# Around an Exposed Phenylalanine: Redesigning a Minibinder Step by Step

The most distinctive residue of this site is a phenylalanine in a target loop, a broad aromatic face with two glycines and an alanine just before it. The target is an ADP-ribosylglycohydrolase family protein from Grimontia, and the sequence shown may be only one domain of it. The binder is a 75-residue minibinder with three helices.

Target sequence: MKGSCLCGAVQYEVKKLSSPITHCSCSACRKSNGAAFNTAAAVLPEDFQWLKGEEKVSQFESSPGTKRHFCSVCGSPLVKMKKGGAFHALRVASLDEDPGQIPELRIWKSDEVSWLSYEHDMPQYDEWQPGR

Starting binder sequence: MSASDMHLEFKKLLQYLQNQEDKTKKMKRHMKLIRKNMKIARKLMKKEGNLSGAEQKEKAEVRRVLVPIIMEYIQ

Backbone model:
Amino acid sequence: MKGSCLCGAVQYEVKKLSSPITHCSCSACRKSNGAAFNTAAAVLPEDFQWLKGEEKVSQFESSPGTKRHFCSVCGSPLVKMKKGGAFHALRVASLDEDPGQIPELRIWKSDEVSWLSYEHDMPQYDEWQPGR
Amino acid sequence: MSASDMHLEFKKLLQYLQNQEDKTKKMKRHMKLIRKNMKIARKLMKKEGNLSGAEQKEKAEVRRVLVPIIMEYIQ
Repeated sequence: MKGSCLCGAVQYEVKKLSSPITHCSCSACRKSNGAAFNTAAAVLPEDFQWLKGEEKVSQFESSPGTKRHFCSVCGSPLVKMKKGGAFHALRVASLDEDPGQIPELRIWKSDEVSWLSYEHDMPQYDEWQPGR
Repeated sequence: MSASDMHLEFKKLLQYLQNQEDKTKKMKRHMKLIRKNMKIARKLMKKEGNLSGAEQKEKAEVRRVLVPIIMEYIQ
């Protein structure tokens, strides 16, 4: 499976996911992805490789030995790596192909923002809302 | 996950844990669980597609053990 950043400068390949797809609502995931939660899965280091633009990958060390990798051109978050860790944590939404799995776990729900709710009727549009 | 996928993930986790220089009590407990469930997954993968109801329940229990261990080592 291939994935990429928004601008296309960085491309990667993963051979398979090594876990269920997870939604994580911890504050680090929310802030680093600019979203209410991160959609992630474990990937073995040997199953991940950069295909294009590795030199344009920047990183932020969010805790000792843990680096969040993103495109320096467009800012797209791509993968979290831990030094000596068993797995990388892939940003699954950056895949360009269907992973063949659905989300199965919600973790760090205690950190979930209070305003996230789908318990009300929400209009759904395939594209822009009407009048756009 | 298939029994074959779970067997492979147990094998990779076991290799990772065996290669750690300083093993915690938790790591040693995980290695014991991995060895037990890896044998079960290997048995089940030989019959994938023909599992009985009891064997399907056993496969679900193997996954219930595997997923929390993976989630511990994704951090």

That phenylalanine is F87 on the target. In the starting model, binder residues L13, I70 and Y73 all rest against it. Around it lie target L44 and E46 on one side, the small residues T22, A42 and A89 on another, and a loop running from K16 to P20. Binder helices 1 and 3 make the contacts.

Structures and outcomes alike are computed: a prediction model's view of the interface decides each one, not a laboratory assay. Each step tries its substitutions on the parent sequence, meaning the best design so far.

## Step 1: Y to S at position 16, Y to F at position 73

If Y became S at position 16 and Y became F at position 73, would predicted binding to the target suffer? Yes, it would, and the parent sequence stays as it is.

In the parent, Y16 on helix 1 hydrogen-bonds to the backbone of target G84 and covers G85 and A86, while Y73 on helix 3 leans on F87. The variant's own contacts can't be read reliably from its model. A likely factor is size: serine is much too small to cover what tyrosine covers. The share owed to position 73 is unknown.

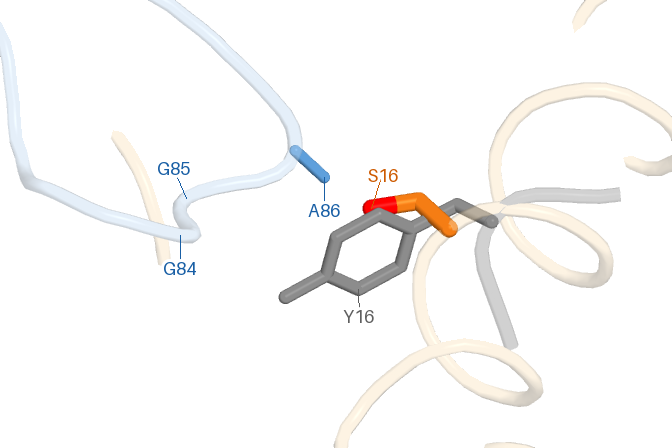
Y to S at position 16, with the old side chain in gray, the new one in orange and target residues G84, G85 and A86 in blue. The close-ups each come from a single predicted structure, whose polar contacts are dashed; the text follows the consensus of the predictions, so the two can differ.

## Step 2: K to R at position 12, K to P at position 25

With R at position 12 and P at position 25, would the modelled complex be more or less stable? More stable, by a plain margin, so both substitutions are carried forward.

The contacts don't explain why. On helix 1, R12 does what K12 did: it lies against target L44 and forms a salt bridge with E46. Position 25, on helix 2, has no steady target contact before or after. Elsewhere D5 now touches K16, while E9 loses its salt bridge with K16, Y16 its hydrogen bond to G84, and Y73 its contact with F87.

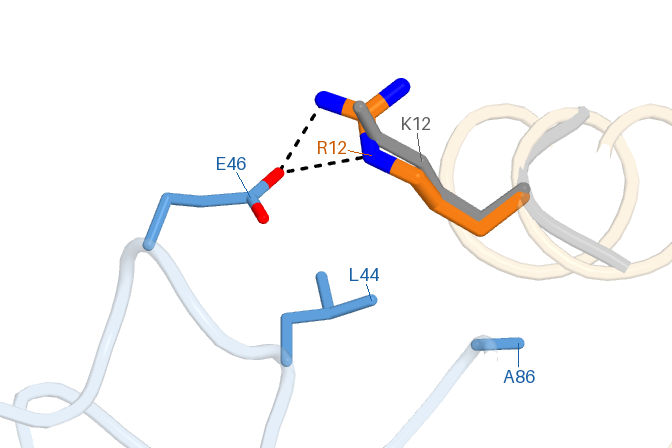
K to R at position 12, with the old binder laid onto the new pose, near target L44, E46 and A86.

## Step 3: R to M at position 12, Y to D at position 16

Is the variant with M at position 12 and D at position 16 predicted to bind worse than the parent sequence? Yes, far worse, and it is dropped.

Both residues sit on helix 1. R12 pairs with target E46 and lies on L44; Y16 covers G84, G85 and A86. The new side chains have no trustworthy placement. Methionine carries no charge, so it can't replace the salt bridge to E46, which probably contributes, though the two changes can't be separated.

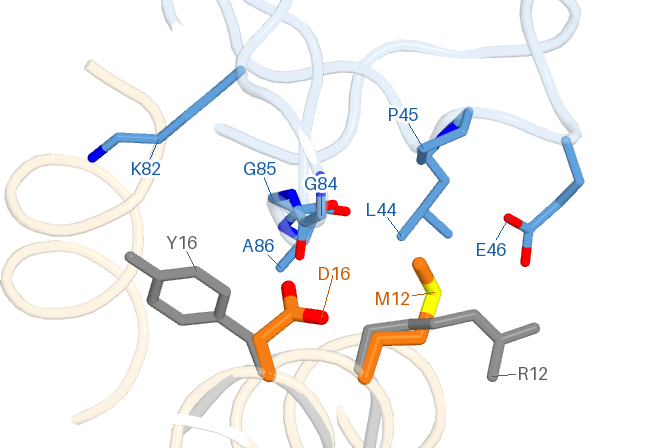
R to M at position 12 and Y to D at position 16, laid onto the earlier pose, near target E46, G84, G85 and A86.

## Step 4: E to N at position 9, L to F at position 13

Does the variant with N at position 9 and F at position 13 retain, exceed or fall short of the parent's predicted binding? It falls short, so the parent sequence stands.

E9 hydrogen-bonds to target S18 and rests on it, and L13, one helical turn along, sits against F87. The model doesn't settle where N9 and F13 go. Phenylalanine is bulkier than leucine and may not fit the same space, but the pairing leaves the cause open.

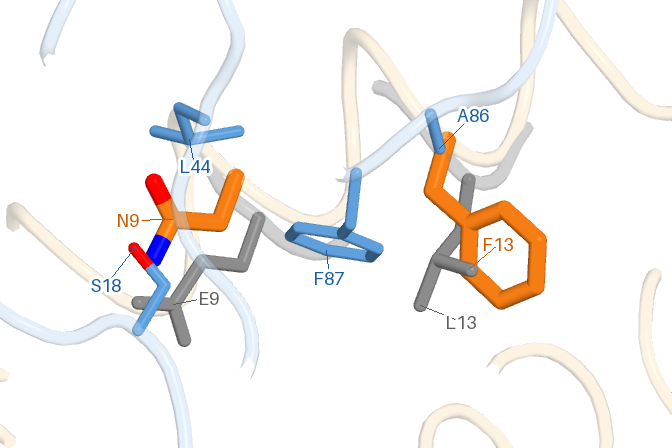
E to N at position 9 and L to F at position 13, laid onto the earlier pose, near target S18, L44 and F87.

## Step 5: I to F at position 70, I to W at position 74

Do F at position 70 and W at position 74 tend to improve or spoil predicted binding? They spoil it, by a large margin, and neither is kept.

These helix 3 isoleucines face the middle of the site: I70 touches target F87, and I74 touches A42 and A89. Both replacements are larger, and crowding is a reasonable suspicion, but the variant's contacts are too uncertain to show it.

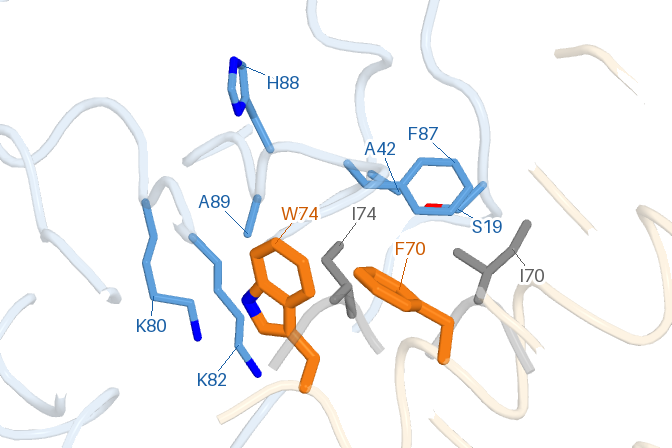
I to F at position 70 and I to W at position 74, near target A42, F87 and A89.

## Step 6: R to Q at position 12, I to V at position 74

Are Q at position 12 and V at position 74 likely to make the binder stickier toward the target? No, it is predicted to be less sticky, and the parent sequence is unchanged.

R12 holds the salt bridge with target E46, and I74 fills in against A42 and A89. Glutamine is polar but uncharged, so that salt bridge can't form, which is a plausible part of the loss. Valine is only slightly smaller than isoleucine, and its effect can't be isolated here.

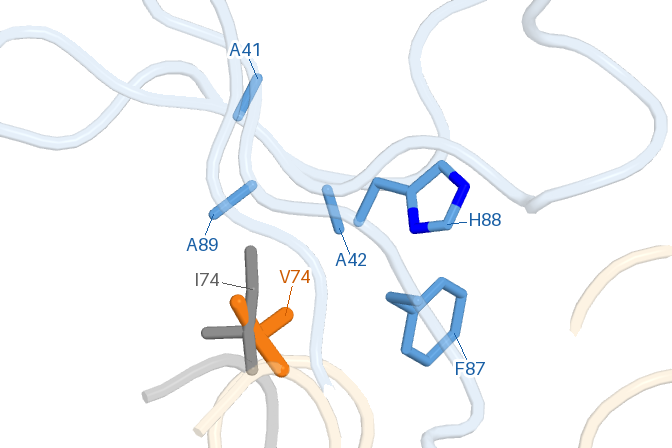
I to V at position 74, near target A42, H88 and A89.

## Step 7: R to I at position 12, L to M at position 13

If I replaced R at position 12 and M replaced L at position 13, would predicted binding suffer? Yes, severely, and the design is set aside.

The parent has R12 on target L44 and E46, with L13 beside it on F87. No dependable contacts emerge for the new pair. Isoleucine could still suit L44, but it offers nothing to the negative charge of E46, a likely cost. Whether L13 to M adds to the damage remains unclear.

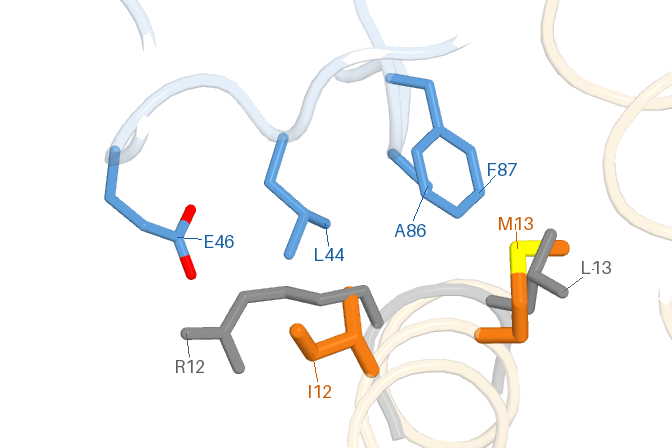
R to I at position 12 and L to M at position 13, near target L44, E46 and F87.

## Step 8: R to H at position 63, I to R at position 74

With H at position 63 and R at position 74, would the modelled complex be more or less stable? Far less stable, so nothing is carried forward.

R63, on helix 3, forms a salt bridge with target E104, while I74 lies on A42 and A89. Putting a charged arginine against two alanines is a probable mismatch. The histidine may matter too, and the model doesn't place either side chain well enough to tell.

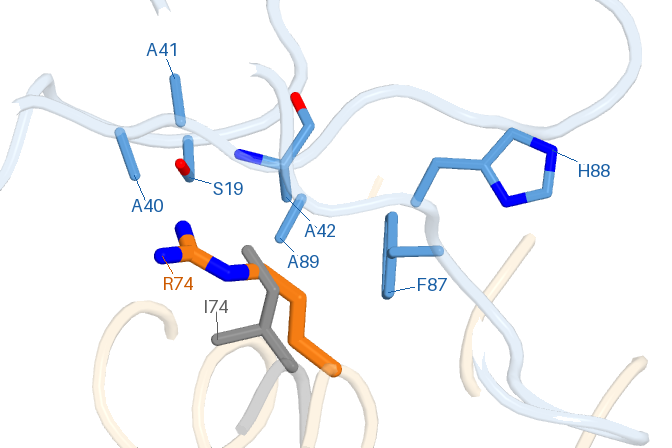
I to R at position 74, near target A42, F87 and A89.

## Step 9: R to Q at position 12, Y to W at position 73

Is the variant with Q at position 12 and W at position 73 predicted to bind worse than the parent sequence? Yes, plainly worse, and the parent remains.

R12 again gives up its charge opposite target E46, which probably hurts. Y73 has no steady target contact in this parent, so there is no lost contact to blame at that position. The variant's new contacts stay unresolved.

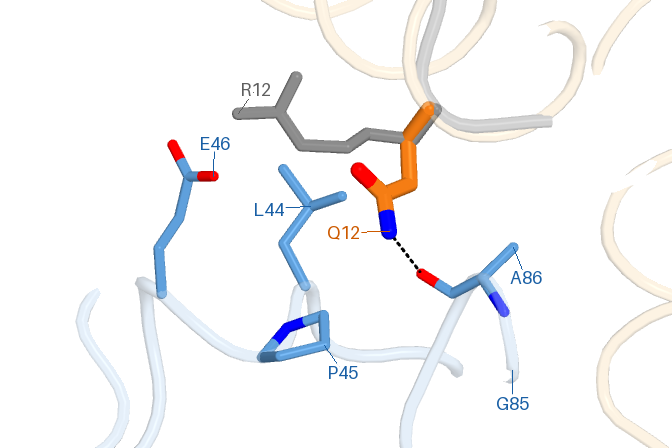
R to Q at position 12, near target L44, E46 and A86.

## Step 10: E to L at position 9, L to R at position 13

Does the variant with L at position 9 and R at position 13 retain, exceed or fall short of the parent's predicted binding? It falls short, and the parent sequence stays.

This time the contacts are readable. L9 gives up E9's hydrogen bond to target S18 but reaches S18, L44 and F87. R13 loses L13's hold on F87 and finds no steady partner. Arginine's charge is a likely reason it fails to replace leucine there. I70 gains S19, and Y73 gains G85 and a backbone hydrogen bond to K80, while D5 loses K16 and I74 loses A89.

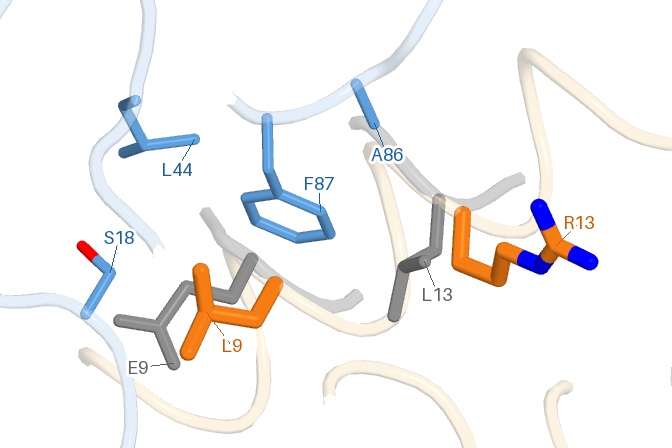
E to L at position 9 and L to R at position 13, near target S18, L44 and F87.

## Step 11: L to K at position 8, I to M at position 70

Do K at position 8 and M at position 70 tend to improve or spoil predicted binding? They spoil it badly, and both are dropped.

L8, on helix 1, lies against target L44, and I70 against F87. Lysine puts a charge where an oily side chain met an oily side chain, a probable penalty. How much the methionine matters is unknown, since the new contacts are not reliably modelled.

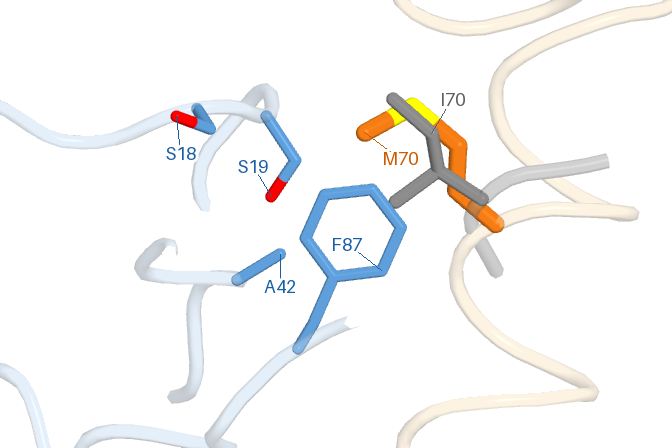
I to M at position 70, near target S19, A42 and F87.

## Step 12: E to Y at position 9, R to K at position 63

Are Y at position 9 and K at position 63 likely to make the binder stickier toward the target? Yes, much stickier by prediction, and both enter the parent sequence.

Y9 keeps the hydrogen bond to target S18 that E9 had and also covers L44 and F87. An aromatic side chain with a polar group suits that mixed surface, which may explain much of the gain. K63 makes no steady contact here, so R63's salt bridge with E104 is absent. Y16 now touches K82, and the backbones of Y73 and I74 hydrogen-bond to K82 and K80. D5 loses K16 and M71 loses L105. No variant separates the two substitutions.

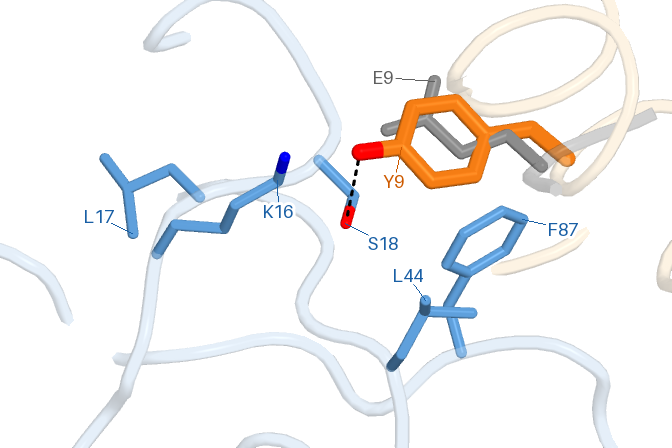
E to Y at position 9, near target S18, L44 and F87.

## Step 13: M to R at position 1, L to I at position 8

If R replaced M at position 1 and I replaced L at position 8, would predicted binding suffer? Yes, by a wide margin, and the parent sequence holds.

The contacts don't account for so large a drop. M1, in the loop before helix 1, only grazes target S18, S19 and P20, and L8 has just a light touch on L44. The variant has no reliable pose to add detail.

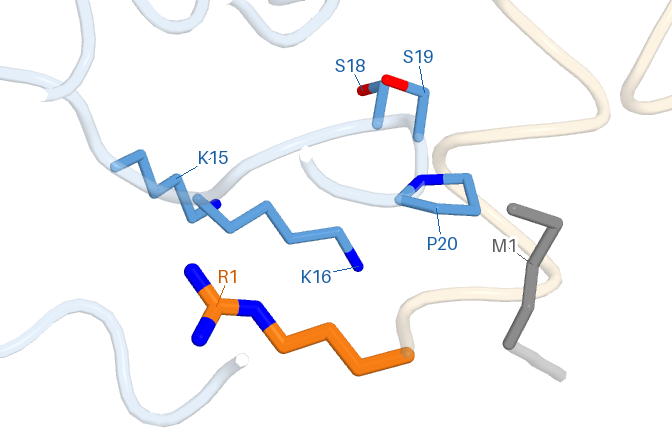
M to R at position 1, laid onto the earlier pose, near target S18, S19 and P20.

## Step 14: R to Q at position 12, Q to R at position 75

With Q at position 12 and R at position 75, would the modelled complex be more or less stable? Less stable, so the parent sequence is kept.

Q12 still rests on target L44 but loses the salt bridge with E46, the likeliest cost. In the loop at the end of the chain, R75 lies against C26 and W108, and its backbone hydrogen-bonds to K80 where Q75's bonded to K82. Those added contacts don't rescue the design.

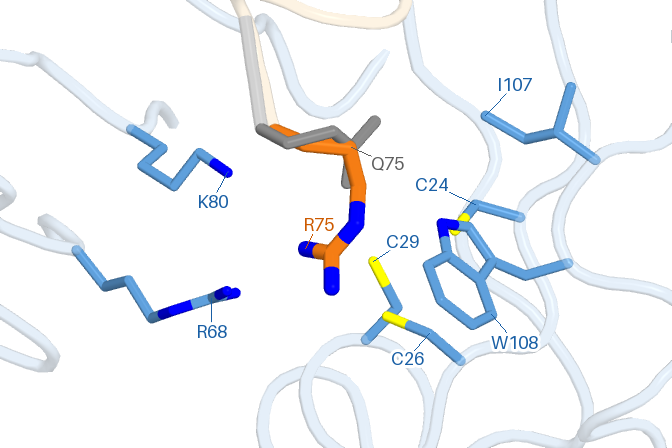
Q to R at position 75, near target C26, K80 and W108.

## Step 15: D to L at position 5, Q to E at position 75

Is the variant with L at position 5 and E at position 75 predicted to bind worse than the parent sequence? Yes, it is worse, and it goes no further.

E75 looks busy: it forms salt bridges with target K80 and R91 and a hydrogen bond to N38. R12 also picks up A86. Against that, D5 on helix 1 has a salt bridge with K16, while uncharged L5 merely grazes that lysine. Losing that charge pair may outweigh the gains, though the step can't prove it.

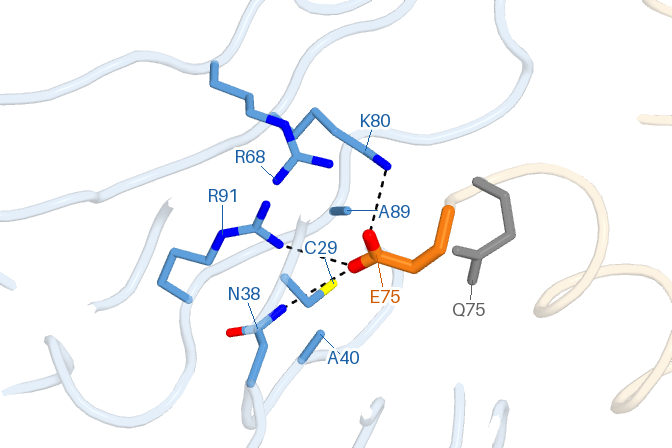
Q to E at position 75, near target N38, K80 and R91.

## Step 16: K to E at position 11, M to W at position 71

Does the variant with E at position 11 and W at position 71 retain, exceed or fall short of the parent's predicted binding? It exceeds it, plainly, and both substitutions are carried forward.

M71, on helix 3, touches only target T22. W71 touches T22, A40, A41 and I107, and hydrogen-bonds to T22. Tryptophan's larger surface is a reasonable explanation. Position 11 has no steady target contact either way, so its contribution is unclear. M1 also gains S19, Y16 a hydrogen bond to K82, and I74 a contact with H88.

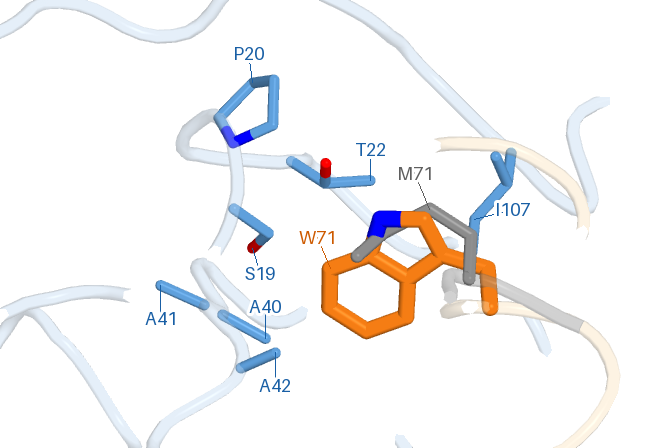
M to W at position 71, near target T22, A40, A41 and I107.

## Step 17: Y to R at position 9, Y to I at position 73

Do R at position 9 and I at position 73 tend to improve or spoil predicted binding? They spoil it heavily, and the parent sequence is unchanged.

R9 keeps the hydrogen bond to target S18 and the contact with F87 but loses L44, and its positive charge sits close to that of K16. That repulsion probably hurts. I73 loses the backbone hydrogen bond to K82 and barely reaches it. M1 also loses S19, while Y16 gains A86.

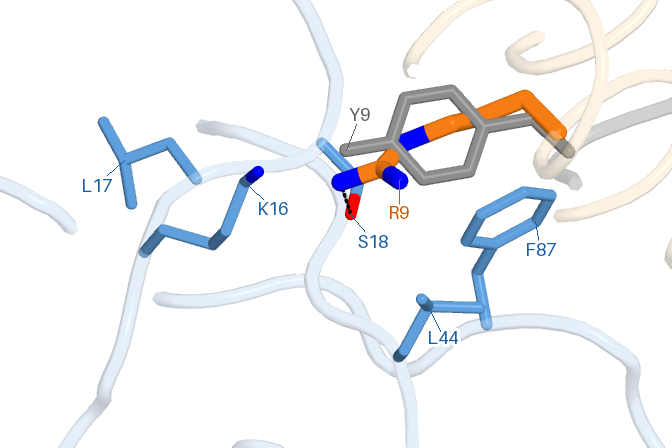
Y to R at position 9, near target K16, S18, L44 and F87.

## The best design

The best design is the parent sequence from step 16, predicted to bind far better than the start. It carries Y9, E11, R12, P25, K63 and W71.

Final binder sequence: MSASDMHLYFERLLQYLQNQEDKTPKMKRHMKLIRKNMKIARKLMKKEGNLSGAEQKEKAEVKRVLVPIIWEYIQ

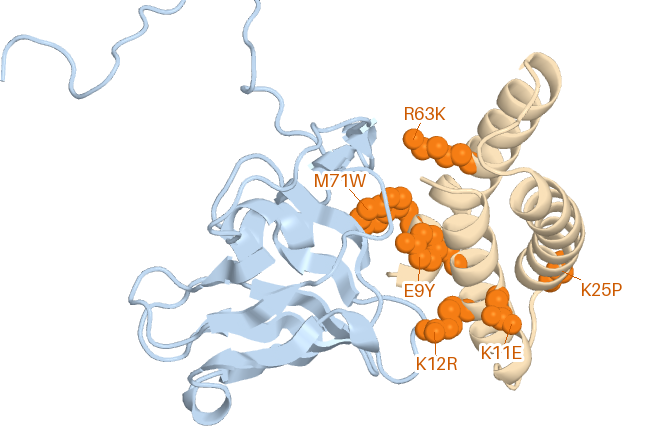
The whole final complex, with the target in pale blue, the binder in pale orange and the side chains that differ from the start as orange spheres.

## What this target wants from a binder

The predictions favor an oily core around target F87. L13 and I70 both touch it, and every replacement tried at either position falls in a losing pair. I74, which also reaches A42, H88 and A89, shows the same pattern with larger, smaller and charged replacements. Keeping leucine at 13 and isoleucine at 70 and 74 is the safer course, although no step tests any of them alone.

Position 12 wants a positive charge facing E46. Lysine and arginine both make that salt bridge, while glutamine, methionine and isoleucine all appear in weaker designs. Glutamine does so with three different partners, which strengthens the case without proving it. At position 5, an aspartate facing K16 is favored on thinner evidence.

Position 9 favors tyrosine, which joins S18, L44 and F87. Asparagine, leucine and arginine there all come in losing pairs, and a positive charge near K16 looks especially unwise. Position 71 favors a broad aromatic side chain over T22, A40, A41 and I107, though tryptophan is the only replacement tried.

Tyrosine is worth keeping at 16, beside G84 and G85, and at 73, where the backbone bonds to K82. Position 63 accepts lysine, which forms a salt bridge with E104 in the final model. At position 75, extra contacts from arginine or glutamate don't bring a better design, so glutamine stays.

The things to avoid are charge against the oily patches, lost charge opposite E46, and the assumption that more contacts always mean stronger predicted binding.